# Tuning a minibinder against a Sel1 repeat protein

The starting design is a 92-residue, three-helix minibinder set against a Sel1 repeat family protein from Pseudomonadota. Every structure and outcome here is computed, not measured.

Target: MLDLGYFYDEGIGTAIDKKRAMYWYKKSYRLGSSSAASNIAILYREQGRFDLTAQWFKRAIQLNDGDAEVELAKLLISGKGVRKSFSAAKEHLSNALISSNITPAGKEEAEELLCKVQNGL

Starting design: MREELERLVEELERLEREALALAIRLIAKINRGIDIDSDPLMREYERVAAELERVAKEIQRRFVESPDPEVSRRARRAVRRFYRRFIGPGRA

In silico complex, binder last:
């Protein structure tokens, strides 16, 4: 179900269809997929709906998604869709680094961002 | 160590091709309005996708942190391709 949403999202084997992508992502999210919640967040980010972007990354975090911790921290650093907070961003980045569910790329980004935030950015 | 990684990468690539072929058939049924919730093709896709993810996670666990930079690089590339092709931008 996640994969079907992604195939419509990118037009793999079909025309791009963001509405069908959203339908399959929400179905997958209701079955417990954190990756579906993160992909929904990205769809809202593409629309400039940063408030919904943050809400859906928070849903992914509730499902133990370490990559979503990194994405929410980026929103907190920039103040997009949430009130800017370096302290909250640091907390989420620290959670990402100890997460049992994070990609290698996500872990590398968390390390980089945490260093920047600690150095007074 | 290197031979073992290559065996897993070959298995991953085979499963990726199988999963994509099944997904295209599923999408064709959905686009024609066929209910796939109980379709045997959906069950077969889910079985292959689960095995695909298992192999990708095994490569990540065993080889991404290898002290051999060529092994690590190869493993990272395989894992990244899996996330890009089957999981989506939230995890890529």
């Amino acid at each position: 179900m996640l994969d079907l949403g992604y195939f419509y999202d990118e037009g793999i084997g079909t025309a791009i269809d963001k509405k069908r992508a959203m339908y399959w992502y929400k179905k997958s999210y209701r079955l417990g997929s954190s990756s579906a919640a993160s992909n929904i967040a990205i769809l809202y980010r593409e629309q400039g709906r940063f408030d919904l972007t943050a809400q859906w990354f928070k849903r992914a975090i509730q499902l133990n998604d370490g990559d979503a911790e990194v994405e929410l921290a980026k929103l907190l650093i920039s103040g997009k869709g949430v009130r800017k907070s370096f302290s909250a961003a640091k907390e989420h980045l620290s959670n990402a680094l100890i997460s049992s569910n994070i990609t290698p790329a996500g872990k590398e980004e968390a390390e980089e961002l945490l260093c920047k935030v600690q150095n007074g950015l | 160590m290197r031979e073992e990684l290559e065996r897993l990468v070959e298995e991953l690539e085979r499963l990726e091709r199988e999963a994509l072929a099944l997904a295209i058939r599923l999408i064709a049924k959905i686009n024609r309005g066929i209910d796939i919730d109980s379709d045997p093709l959906m069950r077969e896709y889910e079985r292959v996708a689960a095995e695909l993810e298992r192999v990708a996670k095994e490569i990540q666990r065993r080889f991404v942190e290898s002290p051999d930079p060529e092994v690590s690089r190869r493993a990272r590339r395989a894992v990244r391709r899996f996330y890009r092709r089957f999981i989506g931008p939230g995890r890529a």

Binder helix 1 covers target Leu4, Phe7, Tyr8 and Trp24. Helix 2 reaches target Asp3 and Pro104, helix 3 meets Thr103 and Glu108, and the tail runs past Tyr6, Asn39, Asp65 and Asp67. Each round edits the best design so far; replaced residues are always the binder's.

## Round 1

What does phenylalanine do in place of Tyr45, which hydrogen-bonds from helix 2 to target Asp3?

Prediction: Predicted affinity rises, and the edit is kept. The ring now lies against target Leu2 and Leu4, a greasy patch that probably suits it better without the hydroxyl.

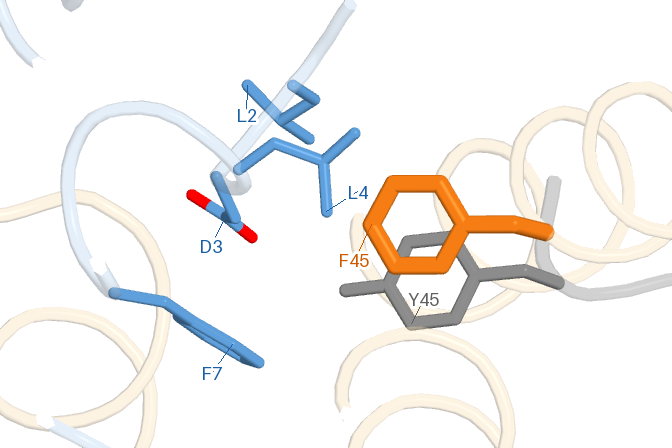
Phenylalanine (orange) in place of Tyr45 (gray), with target Leu2, Asp3, Leu4 and Phe7 (blue). Here and below, any dashes link polar atoms that lie close in one sampled model; the text goes by what most predictions agree on, which may be fewer bonds.

## Round 2

What about serine in place of the tail's Ile87, whose backbone hydrogen-bonds to target Asn39?

Prediction: This is predicted to weaken binding and is dropped. The backbone bond survives, but binder Phe45 leaves target Leu2 and Leu4, suggesting an indirect cost.

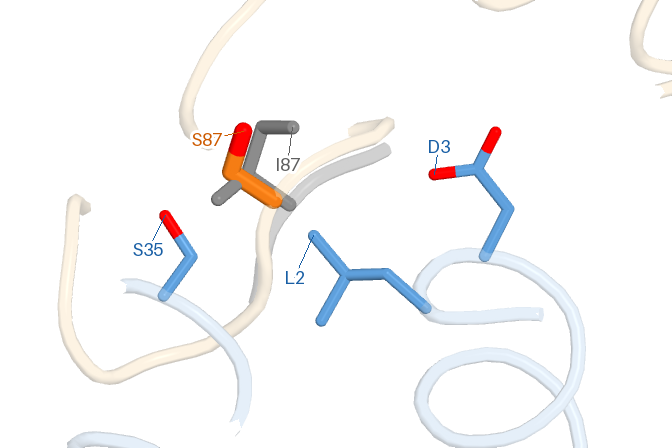
Serine in place of Ile87, with target Leu2, Asp3 and Ser35.

## Round 3

Binder Ile27 touches target Leu4, Phe7, Tyr8 and Thr14; binder Ile87 bonds to Asn39; binder Pro89 meets Tyr6 and Ile42. What follows from phenylalanine, serine and lysine in their respective places?

Prediction: The predicted effect is positive, and all three are kept. Phe27 adds target Gly13, Ser87 retains the backbone bond, and Lys89 forms salt bridges with target Asp65 and Asp67. Binder Arg91 gains target Tyr6 and Glu10. Broader packing and charge pairing may both contribute.

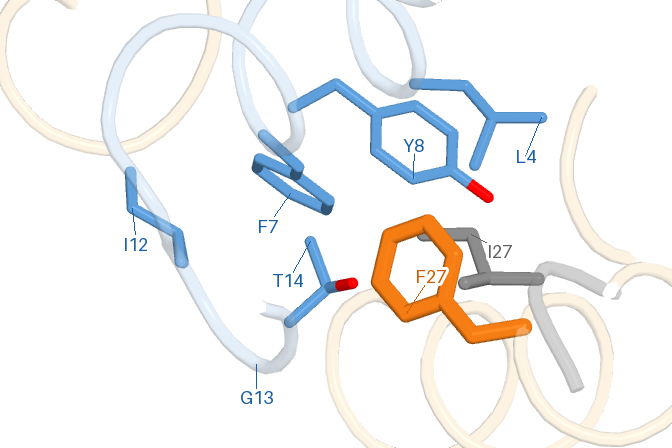
Phenylalanine in place of Ile27, with target Leu4, Phe7, Tyr8 and Gly13.

## Round 4

Binder Glu46 hydrogen-bonds to target Met1's backbone, while binder Tyr83 touches target Thr103 and binder Gly90 grazes it. How do methionine, glutamine and tyrosine fare in their respective places?

Prediction: Predicted affinity falls; none is kept. Met46 touches target Met1, Gln83 meets Thr103, and Tyr90 covers Thr103 and Ala105. Lost hydrogen bonds and lost packing around target Pro104 may outweigh this.

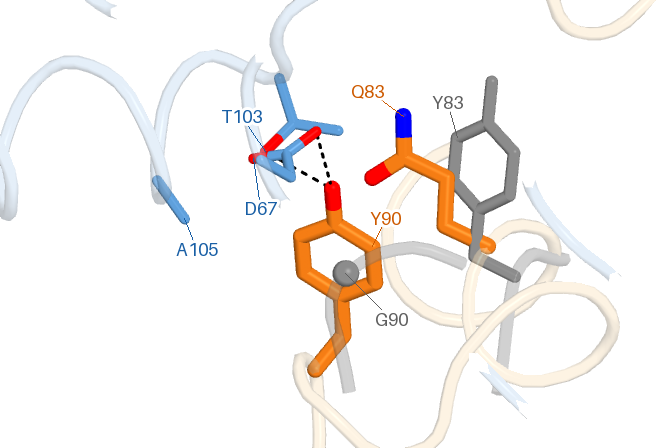
Tyrosine in place of Gly90 and glutamine in place of Tyr83, with target Thr103 and Ala105.

## Round 5

What happens with leucine in place of both Ala23, against target Phe7, and Val79, against target Pro104?

Prediction: The pair is predicted to impair binding severely and is dropped. Both partners remain, but binder Asn31 loses its hydrogen bond to target Arg20. Extra bulk may push the surfaces apart.

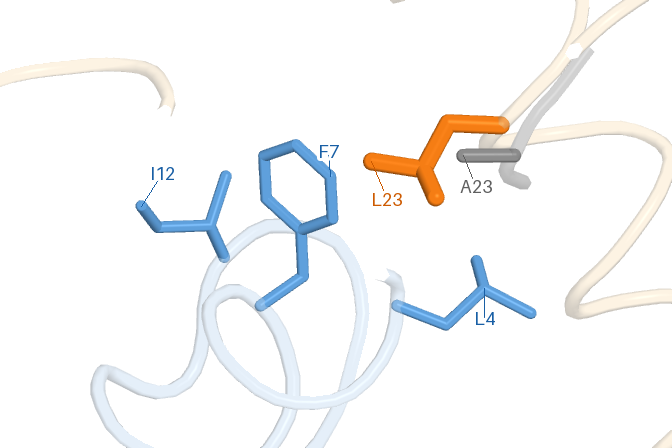
Leucine in place of Ala23, with target Leu4, Phe7 and Ile12.

## Round 6

What comes of glycine in place of Met1 and arginine in place of Glu53, two positions without steady target contact?

Prediction: Together they are predicted to strengthen binding, and both stay. Gly1 remains free, while Arg53 forms a salt bridge from helix 2 to target Asp3. That pairing is the likelier cause, though it is not isolated.

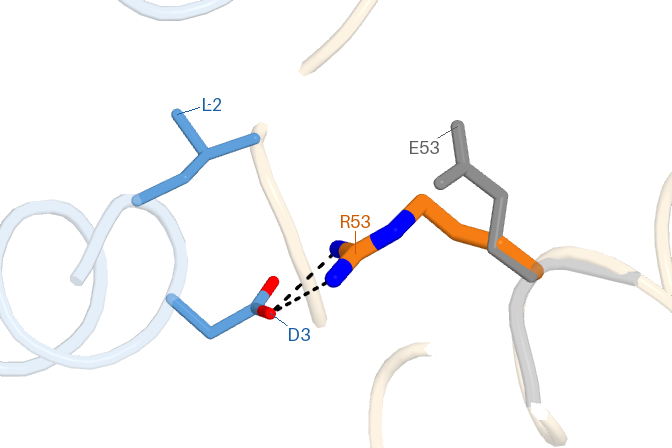
Arginine in place of Glu53, with target Leu2 and Asp3.

## Round 7

Binder Ile24 grazes target Gly13, binder Ile36 rests on Trp24, and binder Arg74 has no steady partner. What about leucine, valine and leucine in their respective places?

Prediction: The predicted effect is negative; none stays. Leu24 settles against target Gly13, Val36 keeps Trp24, and Leu74 remains free. Reduced packing around target Leu4 may be responsible.

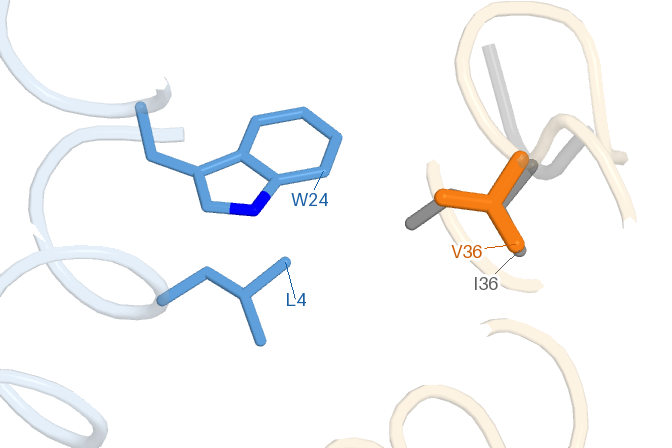
Valine in place of Ile36, with target Leu4 and Trp24.

## Round 8

What does tyrosine do in place of Phe82, a helix 3 residue without steady target contact?

Prediction: Predicted affinity is essentially unchanged, so Phe82 stays. The added hydroxyl apparently finds no target partner.

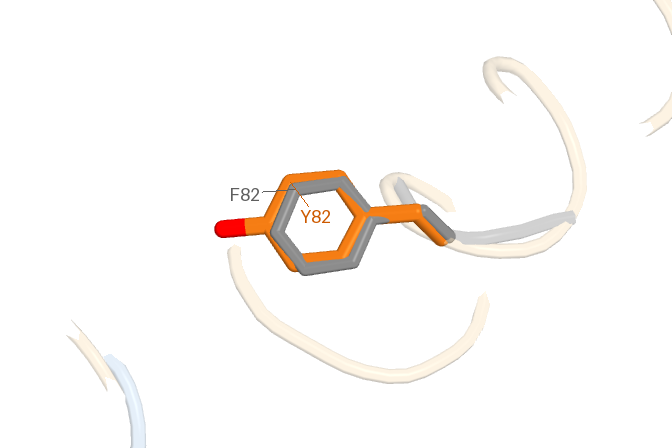
Tyrosine in place of Phe82.

## Round 9

How does valine alone fare in place of Ile36, the loop residue on target Trp24?

Prediction: The predicted effect is about neutral, and Ile36 stays. Valine makes the same contact, so round 7's decline probably involves its other edits.

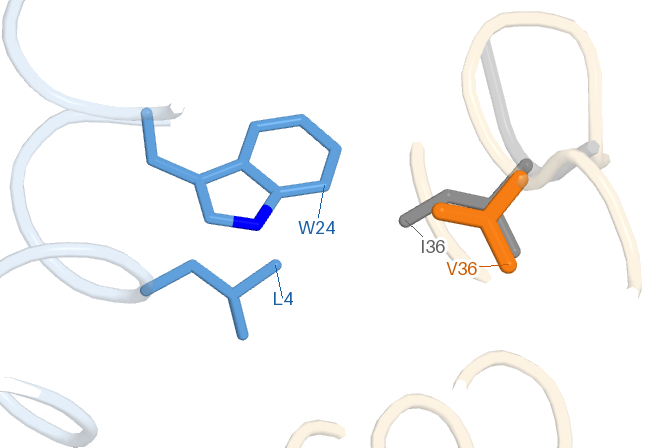
Valine in place of Ile36, with target Leu4 and Trp24.

## Round 10

Binder Arg91 touches target Tyr6 and Ile42, hydrogen-bonds to Asn39, and pairs with Asp9 and Glu10. What follows from proline in its place, phenylalanine in place of Tyr83 (on target Thr103), and arginine in place of the unengaged Glu3?

Prediction: Predicted affinity falls sharply; all are dropped. The binder shifts, Pro91 and Arg3 hold nothing, and Phe83 only brushes target Tyr6. Losing the arginine's network is a plausible cause.

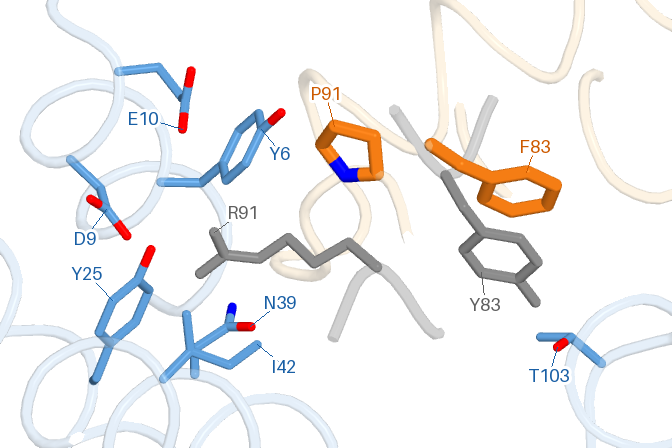
Proline in place of Arg91 and phenylalanine in place of Tyr83, with target Tyr6, Asp9, Glu10 and Thr103.

## Round 11

Binder Ser87 now touches target Leu2 and bonds through its backbone to Asp3 and Asn39. What about isoleucine in its place, with tyrosine in place of Val64, which meets target Pro104?

Prediction: These edits are predicted to weaken binding greatly and are dropped. Tyr64 loses contact and Ile87 merely grazes target Tyr6 and Asn39. Either larger side chain may fit this pose poorly.

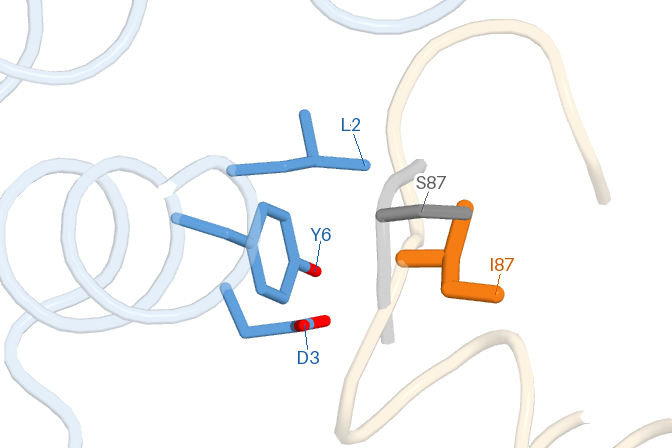
Isoleucine in place of Ser87, with target Leu2, Asp3 and Tyr6.

## Round 12

Binder Arg53 and Ser87 both engage target Asp3, while binder Lys89 pairs with Asp65 and Asp67. How do glutamate, valine and arginine fare in their respective places?

Prediction: Predicted affinity holds roughly level; none is adopted. Glu53 and Val87 lose target Asp3, but Arg89 preserves both salt bridges. New packing around target Leu2 may compensate.

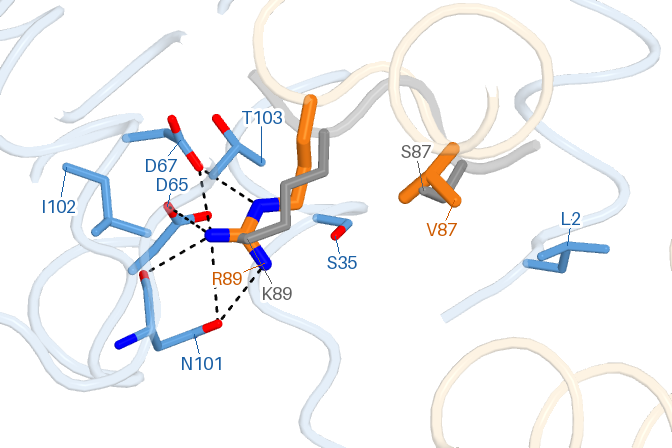
Arginine in place of Lys89 and valine in place of Ser87, with target Leu2, Asp65 and Asp67.

## Round 13

What does leucine alone do in place of Arg91, the partner of target Asp9 and Glu10?

Prediction: The predicted effect is strongly negative, so Arg91 stays. Leucine only skims target Thr103 and Ala105, and neighbouring tail contacts loosen. Unable to form salt bridges, it probably leaves the tail unanchored.

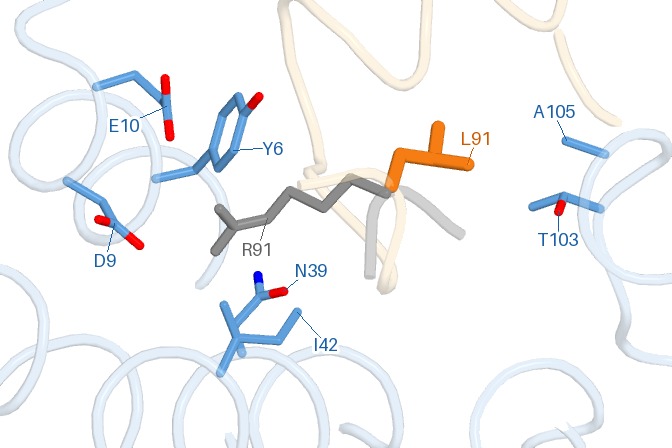
Leucine in place of Arg91, with target Asp9, Glu10, Thr103 and Ala105.

## Round 14

Binder Glu46 bonds to target Met1, binder Arg84's backbone bonds to Tyr6, and binder Gly90 grazes Asp67 and Thr103. What comes of serine, tyrosine and serine in their respective places?

Prediction: Predicted affinity falls steeply; none is kept. Neither serine holds the target, Tyr84 only brushes target Tyr6, and binder Lys89 loses target Asp65. The tail may no longer lie as before.

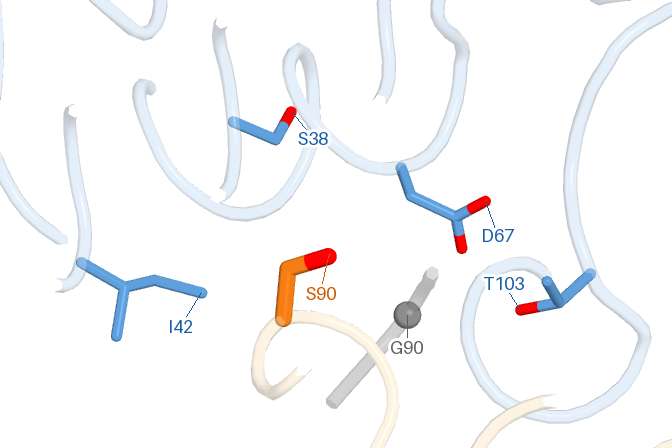
Serine in place of Gly90, with target Asp67 and Thr103.

## Round 15

What about isoleucine in place of both Phe27 (on the patch around target Phe7) and the unengaged Val71, with valine in place of Ser87 (on target Leu2, Asp3 and Asn39)?

Prediction: The set is predicted to impair binding and is dropped. Ile27 loses target Leu4 and Gly13, Val87 keeps only Asn39, and Ile71 remains free. Thinner hydrophobic packing may outweigh binder Asn31's new hydrogen bonds.

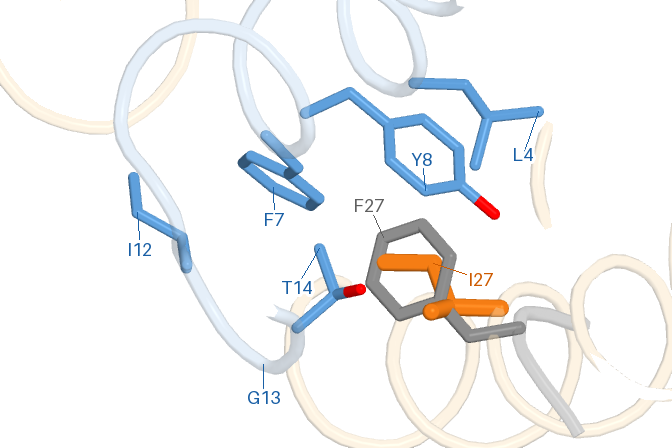
Isoleucine in place of Phe27, with target Leu4, Phe7 and Gly13.

## Round 16

Binder Arg84 bonds to target Tyr6, while binder Lys89 and Arg91 each hold two target carboxylates. What happens with glutamate, glutamine and asparagine in their respective places?

Prediction: A large negative effect is predicted, and none stays. Glu84 and Gln89 scarcely reach the target, and Asn91 has no steady partner. Neutral amides probably cannot replace positive charges on this acidic surface.

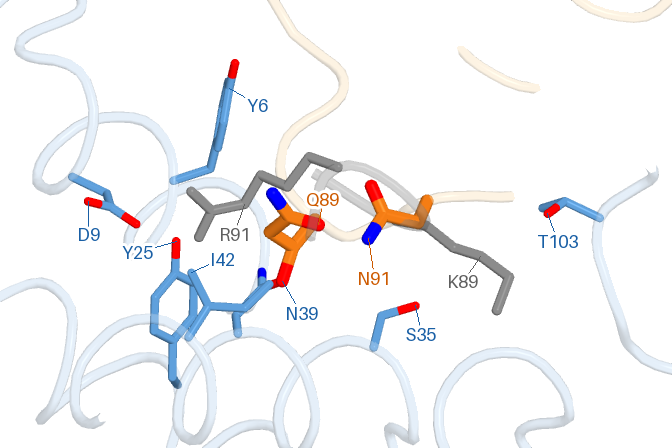
Glutamine in place of Lys89 and asparagine in place of Arg91, with target Tyr6, Asp9 and Asn39.

## Round 17

Binder Gln60 meets target Ile102 and Pro104; binder Ser87 bonds to Asp3 and Asn39; binder Lys89 pairs with Asp65 and Asp67. How do alanine, tryptophan and threonine fare in their respective places?

Prediction: They are predicted to weaken binding severely and are dropped. The binder shifts, Ala60 and Trp87 lose contact, and Thr89 makes only glancing touches. Removing several polar anchors together probably unseats it.

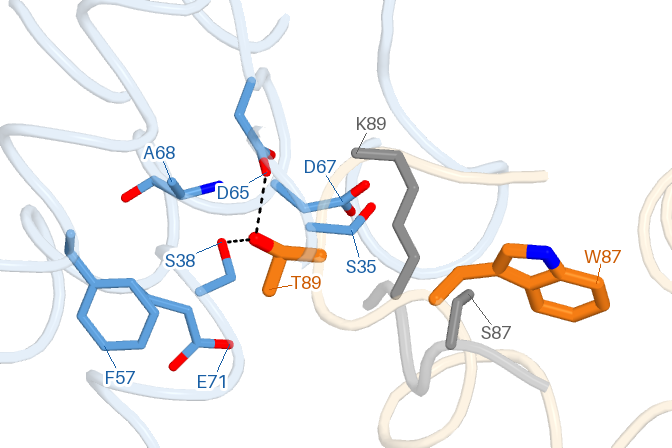
Threonine in place of Lys89 and tryptophan in place of Ser87, with target Ser35, Asp65 and Asp67.

## What the target wants

The best design comes from round 6, with predicted affinity far above the start. It carries Gly1, Phe27, Phe45, Arg53, Ser87 and Lys89.

Final design: GREELERLVEELERLEREALALAIRLFAKINRGIDIDSDPLMREFERVAAELRRVAKEIQRRFVESPDPEVSRRARRAVRRFYRRFSGKGRA

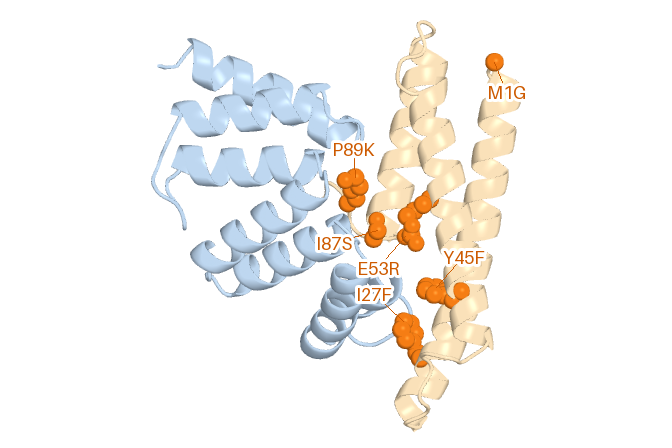
The final complex, with the target pale blue, the binder pale orange and changed side chains as orange spheres.

The predictions favor phenylalanine at binder positions 27 and 45, over target Leu4 and Phe7. They also favor a positive tail: Arg91 against target Asp9 and Glu10, and lysine or arginine at 89 against target Asp65 and Asp67. Single edits support Phe45 and Arg91 directly; the evidence for Arg53 and Ser87 depends on accompanying edits.

Designs fare worse in these predictions when they strip the tail's charge, enlarge binder Ala23 and Val79 together, or loosen the hold of binder Gln60, Val64 and Val79 on target Pro104.